The target was the toxin CcdB from Caulobacteraceae.

Target sequence: MVIRQFDLFANPSPRSRDEAPYIVVLQSHHAGDLPTIVVAPVYRRETFEVLTRLSVAIESRGHSLVVSIPELVAINIALLHRRSGSLAEHEDAIRRALDRLFTGF

Starting minibinder: MKKKPSLDEVRKVAKRLAREHYPEVRGVKNIYVLRIVLAAEFDPDDEDYYNVAFGVRRGDRLDLYAILVPIEIDPAYIDSDN

This is the structural model for those sequences.
Amino acid sequence: MVIRQFDLFANPSPRSRDEAPYIVVLQSHHAGDLPTIVVAPVYRRETFEVLTRLSVAIESRGHSLVVSIPELVAINIALLHRRSGSLAEHEDAIRRALDRLFTGF
Amino acid sequence: MKKKPSLDEVRKVAKRLAREHYPEVRGVKNIYVLRIVLAAEFDPDDEDYYNVAFGVRRGDRLDLYAILVPIEIDPAYIDSDN
């Protein structure tokens, strides 16, 4: 399976999947033999109380979602099972939030 | 002979491994470690590693990468100036 930046997958964590049904791939380039990849959780908008400059609000196919950039994490790539689409059309908003995380704004 | 590294040692090893495994990172001066978590937090069968997220600044964007760091490391590897 080819994994691309901004691909959307089912959240593998049973602790968080009820509130955050998806994860989004943030990693810019994946070396083919390395077993880990950077992702962020994608919440249902109604479970996310306060949007910040590090929250990316998404409207996609009738769903209101929030990408939580501060919660980015590296996970084992084997946990990526069910691709559910892509947030590539929201690349600019995601990149701006990533830049704010790096700069602190 | 192996030891559990401090978080600062994990960051140092992560940067060394990043340069060894990602050709486009090899010559990069500044690698910014963003988050360290135990791999077991996401996969209970993976008890031997930290999952480390790091970034590299390229112009006006932050490129993101991941690397594994063993939870026990040969001290000589930590003290090497590579």

The structures, and every verdict on whether a change strengthened, weakened or preserved binding, came from computation rather than measurement.

## Variant 1: A66G

We begin in the binder's third strand with A66G, which was predicted to be harmful. The alanine had rested against target T36 and I37 while its backbone hydrogen-bonded to Q27. With glycine, the model found no reliable placement for the binder. Removing the methyl group probably cost packing and loosened the strand.

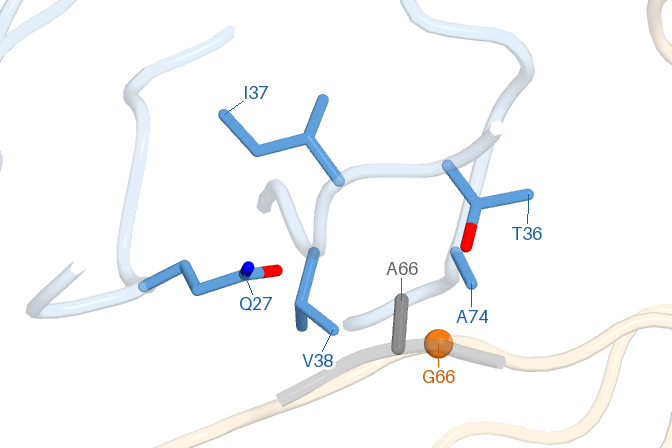
A66G beside target Q27, T36 and I37, with the old side chain in gray, the new residue in orange and the target's residues in blue. Only one of the repeated predictions is pictured each time, with dashes for its possible hydrogen bonds; the description keeps to bonds found in a majority of the models.

## Variant 2: A66S

Serine at the same position, A66S, was expected to give a much weaker binder than the start. Again, no convincing complex emerged. Serine is only a little larger than alanine, but its hydroxyl may have been costly to bury against target T36 and I37.

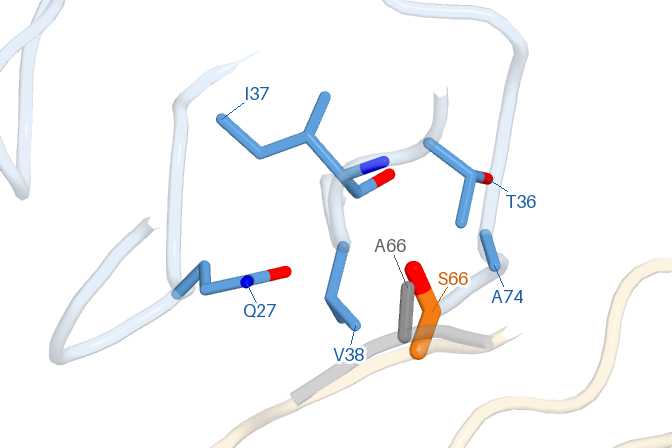
A66S overlaid on the starting pose, near target Q27, T36 and I37.

## Variant 3: F42I, A53T, D63L

Together, F42I, A53T and D63L made binding far less likely, by the model. Binder F42, in a loop, had touched target V73 and I75; A53, in the second strand, had met V38; and D63, in the third, had hydrogen-bonded to S28. Leucine's side chain cannot form that bond, but without a dependable structure the blame could not be divided.

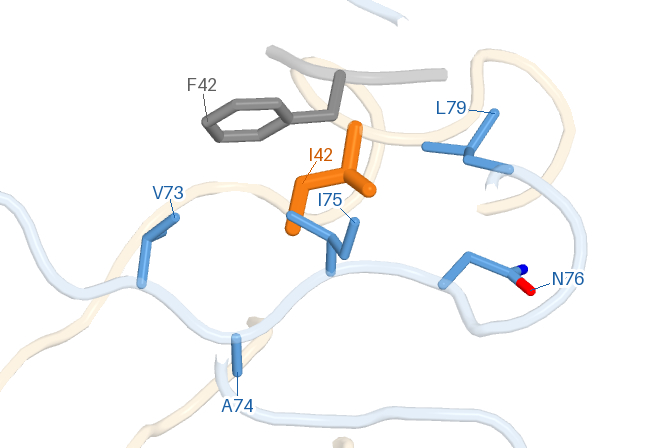
F42I superimposed on the starting pose, beside target V73, I75 and L79.

## Variant 4: R35N

R35N, in the first strand, was predicted to be very helpful, and this variant became the current lead. Arginine had hydrogen-bonded to the target backbone at E71 and L72, whereas asparagine lay against V73. Binder I67 also drew away from target L34. Notice that hydrogen bonds were given up. Perhaps a long, flexible side chain was expensive to hold in place, though the contacts alone did not explain so large a gain.

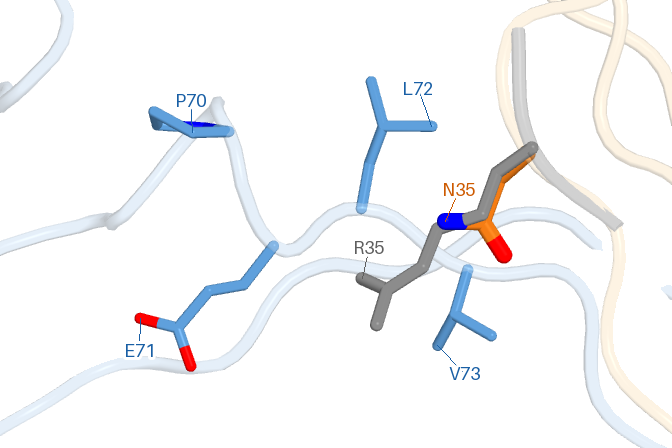
R35N alongside target E71, L72 and V73.

## Variant 5: N51S, L62V

Pairing N51S in the second strand with L62V in the third was expected to weaken binding, so neither was kept. Binder N51 had hydrogen-bonded to target T36 and contacted A74 and I75; serine engaged only A74, bonding to its backbone. Valine still reached target F102, which gained binder L34 as a neighbour and lost binder R57. Serine's shorter reach was a plausible cause, but it was not tested alone.

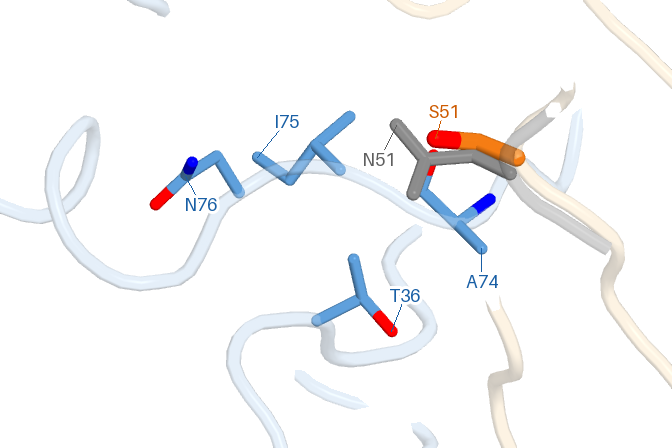
N51S near target T36, A74 and I75.

## Variant 6: H21M, L64D, I67K

The combination of H21M, L64D and I67K was predicted to be very harmful, and it yielded no trustworthy pose. Binder H21, in the first helix, had contacted target L34, while I67, in the third strand, only grazed the target. Nearby, binder L64 had nestled among target L26, V38 and L98. Putting a carboxylate into that hydrophobic patch was the likeliest problem, although the other substitutions could have contributed.

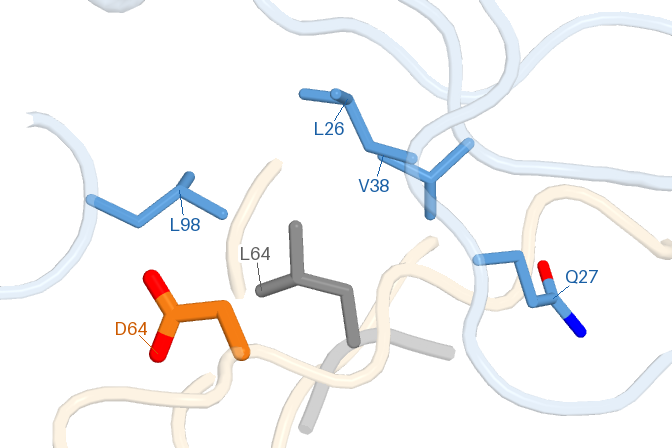
L64D overlaid on the earlier pose, among target L26, V38 and L98.

## Variant 7: F42W

With F42W, the design was more likely to bind, by the model, and the substitution was carried forward. In the current lead, this loop phenylalanine had packed only against target I75. Tryptophan spread across P12, S13, V73 and I75, and binder L62 picked up target L98. The larger ring apparently bridged two separate stretches of the target chain.

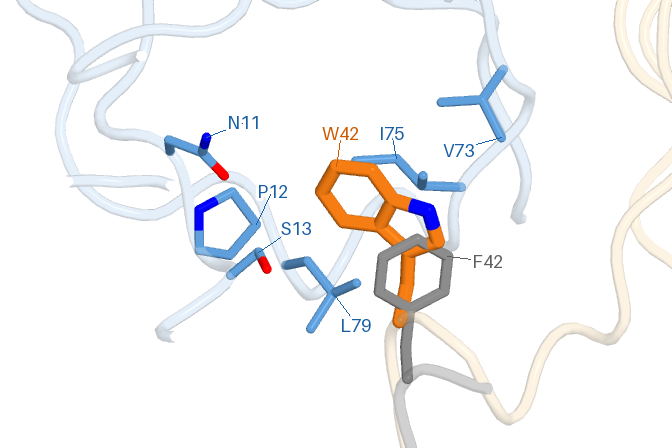
F42W against target P12, S13, V73 and I75.

## Variant 8: A66Q

Back in the third strand, A66Q was expected to produce a much weaker binder. Glutamine hydrogen-bonded to target Q27 and the T36 backbone and touched L34, but abandoned I37. Meanwhile, binder Y22 lost its bond to target Q27, and binder N51 let go of T36 and I75. The newcomer seemed to take its neighbours' partners. Together with glycine and serine, it suggested a site closely fitted to alanine.

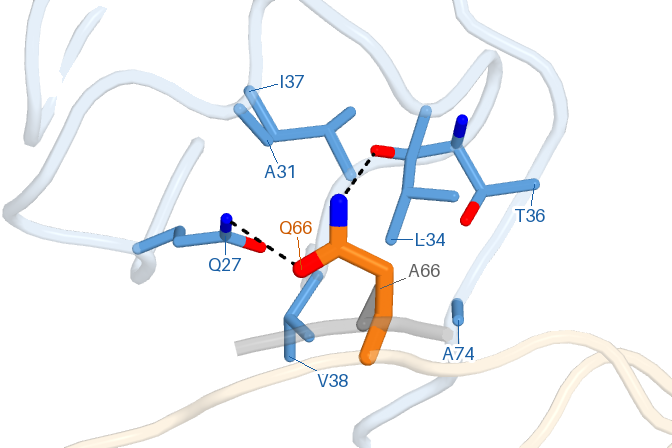
A66Q among target Q27, L34, T36 and I37.

## Variant 9: D43Y, R57V, L64I

D43Y, R57V and L64I were jointly predicted to do substantial harm. Tyrosine in the loop added target I75 to the existing L79 contact. In the second strand, however, valine could not replace arginine's salt bridge to target D99. Isoleucine at 64 made backbone hydrogen bonds with target S28 but lost L26, and some packing elsewhere disappeared. The missing charge pair and altered hydrophobic fit may have outweighed the additions.

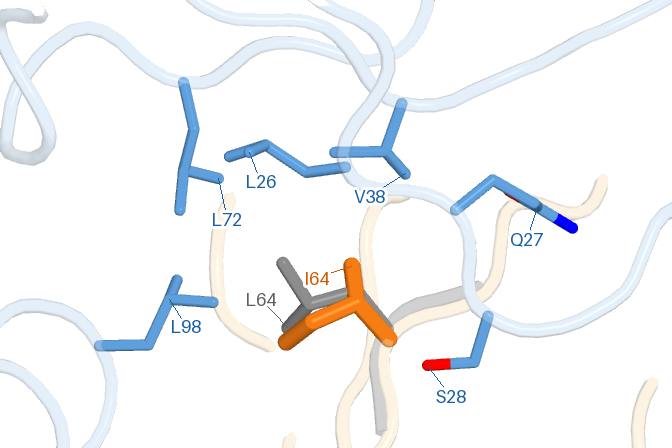
L64I with target L26, S28, V38 and L98.

## Variant 10: A53L

By the model, A53L in the second strand left the design far less likely to bind. Leucine retained alanine's contact with target V38 and reached L72, as did binder L64. But binder L34, V37 and N51 lost their packing against target L72, V73 and I75, respectively. The extra bulk probably acted as a wedge, lifting the surrounding residues away.

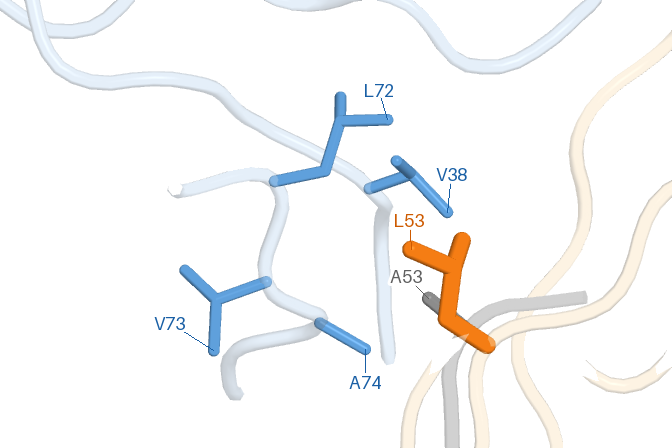
A53L next to target V38, L72 and V73.

## Variant 11: W42Y

Changing the loop's aromatic residue with W42Y was predicted to be harmful. Tyrosine held on to target V73 and I75 but no longer covered P12 and S13. That supported the idea that the breadth of tryptophan's fused rings mattered, and W42 stayed.

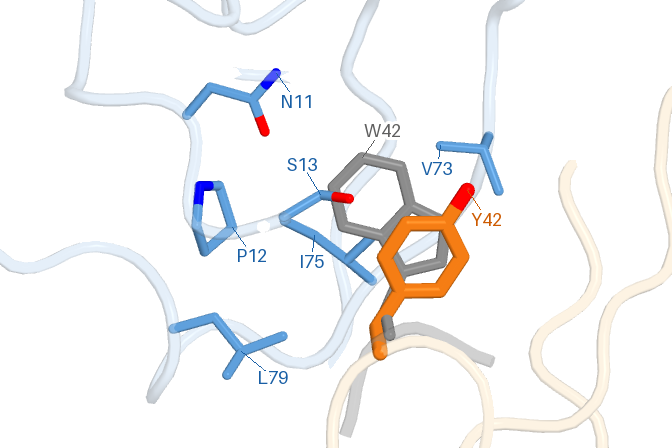
W42Y beside target P12, S13, V73 and I75.

## Variant 12: L62V, L68Q

The third-strand substitutions L62V and L68Q were expected to make a stronger binder, and both entered the current lead. Valine kept target F102 while losing L98, and glutamine lay against target P35 and T36 as leucine had. Binder N51 lost its hold on T36 and I75. These contacts offered no clear reason for the improvement. L62V had also appeared in the unfavorable fifth variant, so its own effect remained unsettled.

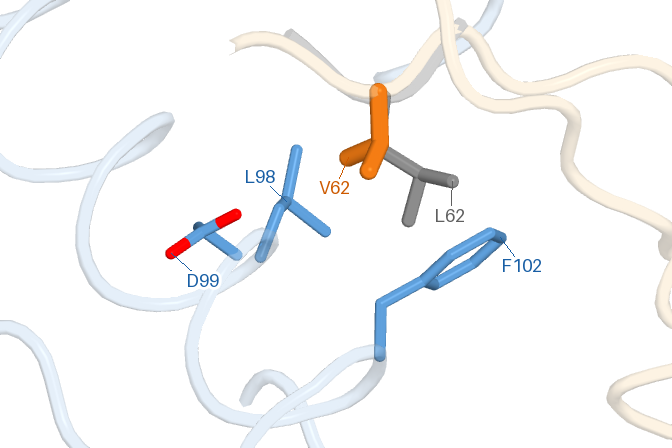
L62V near target L98, D99 and F102.

## Variant 13: N35W, A53E

A large loss of binding was predicted for N35W with A53E, and the binder could not be placed with confidence. Its N35 had by now only brushed target L72 and V73, while A53 sat against V38. Glutamate brought bulk and charge where even leucine had been unfavorable, though a large tryptophan at 35 may also have interfered.

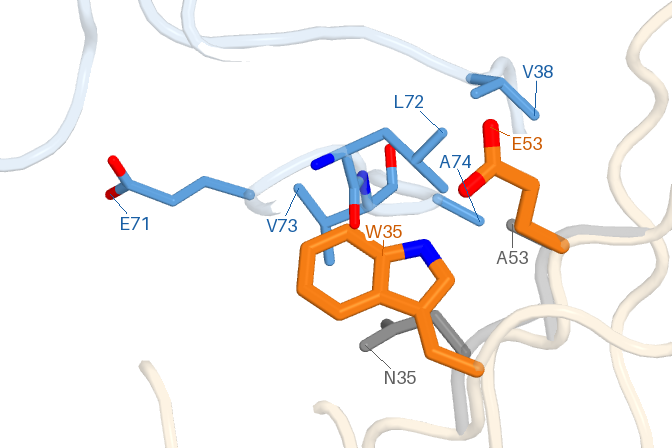
A53E and N35W superimposed on the earlier pose, with target V38, L72 and V73.

## Variant 14: H21N, Y32K, D63E

H21N, Y32K and D63E were predicted to be helpful as a group, and all were retained. Asparagine in the helix preserved the contact with target L34. Lysine in the first strand lay against target F102, as tyrosine had, and added a hydrogen bond to its backbone. Glutamate, one methylene longer than aspartate, kept the hydrogen bond to target S28 and formed a salt bridge with R95.

Elsewhere, binder R61 settled against target R95, binder L34 left F102, and binder L64 lost its backbone bonds with S28. The new polar contacts could explain the net gain, but no single substitution could claim it.

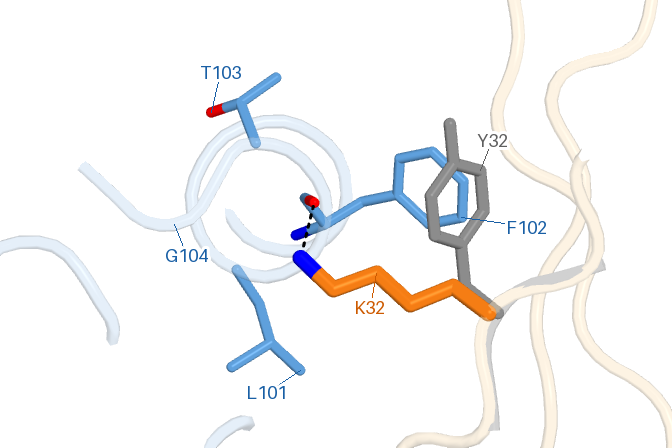
Y32K beside target L101, F102, T103 and G104.

## Variant 15: N30D, W42F, D43A

The loop substitutions N30D, W42F and D43A gave a variant less likely to bind, by the model. Position 30 went from having no stable contact to skimming target F102. Phenylalanine at 42 lost target P12 and picked up L79, while alanine at 43 surrendered its own L79 contact. The result fitted the earlier preference for tryptophan, without excluding a cost from the other changes.

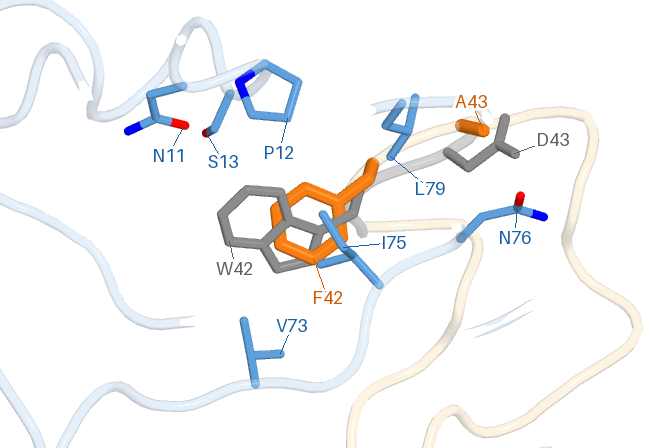
W42F and D43A near target P12, S13, I75 and L79.

## Variant 16: W42A, Y65L

Combining W42A with Y65L was expected to weaken binding greatly. The binder adopted a different pose, with alanine only grazing target P12, R17 and L79. Position 65, in the third strand, exchanged faint contacts with target Q27, H29 and V38 for packing against V2. Removing the tryptophan ring may have released an anchor, although Y65L could also have encouraged the shift.

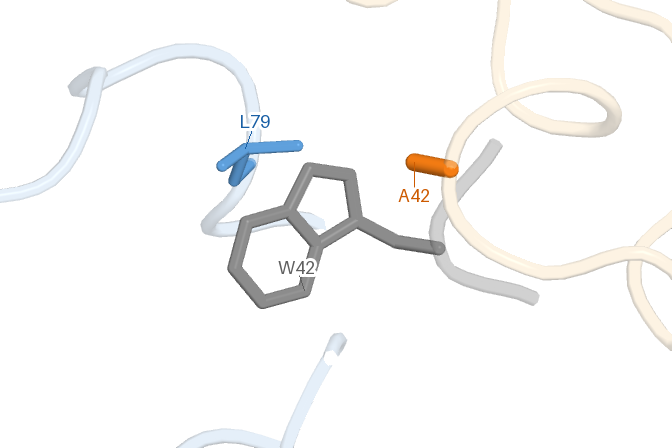
W42A near target L79, with the earlier binder overlaid on the new pose.

## Variant 17: R61W

On its own, R61W in the third strand was predicted to be very harmful. Arginine had formed a salt bridge with target E91 and lain against R95, despite their like charges. With tryptophan, no credible complex was found. This charged part of the target's helix seemed to suit a flexible, positive side chain better than a bulky, neutral ring.

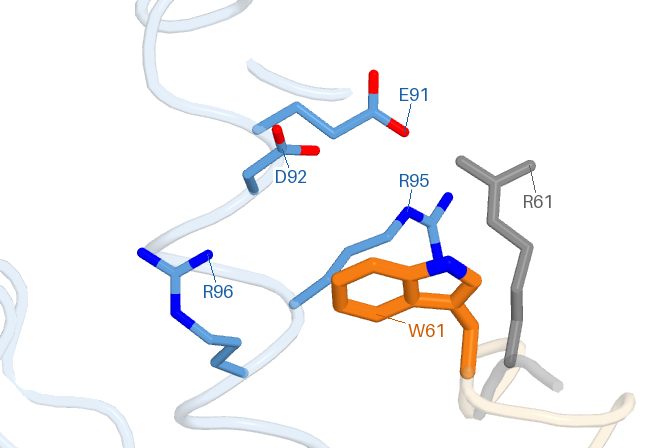
R61W overlaid on the earlier pose, near target E91, D92, R95 and R96.

## Variant 18: K12R, N30D

K12R in the first helix and N30D in a loop were predicted to be harmless, but offered no clear advantage and were not kept. Neither lysine nor arginine at 12 engaged the target steadily. Aspartate at 30 again just brushed target F102, and binder R57 regained contact with it. This hinted that the fifteenth variant had suffered mainly from its changes at 42 or 43.

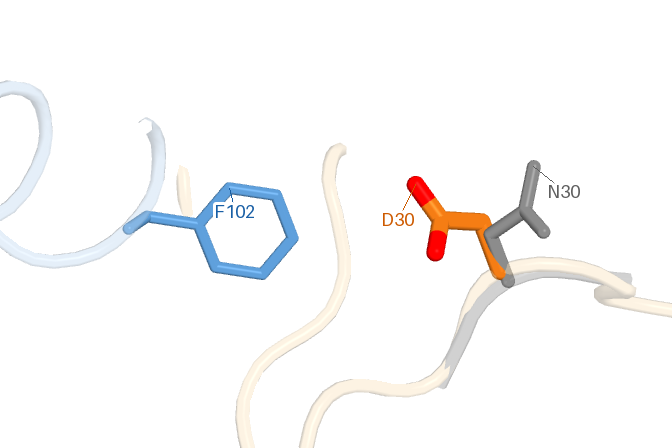
N30D beside target F102.

## What the predictions favored

The best design overall was variant 14, carrying H21N, Y32K, R35N, F42W, L62V, D63E and L68Q. It was expected to be a much stronger binder than the start, and its interface was modelled with confidence.

Final sequence: MKKKPSLDEVRKVAKRLARENYPEVRGVKNIKVLNIVLAAEWDPDDEDYYNVAFGVRRGDRVELYAIQVPIEIDPAYIDSDN

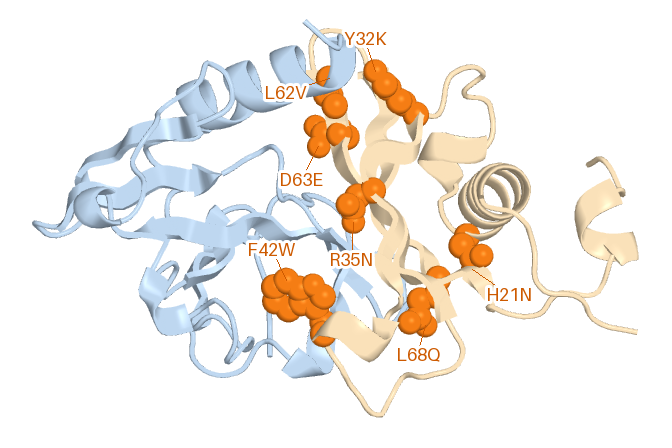
The whole final complex, with the target in pale blue, the binder in pale orange and the side chains that differ from the start as orange spheres.

So what did this target want? At the centre, the predictions favored closely fitted nonpolar side chains: binder A53 against target V38, A66 against T36 and I37, and probably L64 among L26, V38 and L98. In the loop, they preferred tryptophan at binder position 42, broad enough to span target P12, S13, V73 and I75. At binder position 35, compact asparagine did much better than arginine.

Around that centre, they favored complementary polar groups, most clearly binder R61 opposite target E91. Binder R57 paired with D99, E63 with R95, and K32 with the F102 backbone, although the evidence for these came from combined substitutions. The predictions argued against replacing either central alanine, shrinking the tryptophan, putting charge into the hydrophobic patch, or trading a salt-bridging arginine for a hydrophobic residue. Nor did they reliably reward extra contacts: a side chain that gained partners at its neighbours' expense could leave the design far less likely to bind, by the model.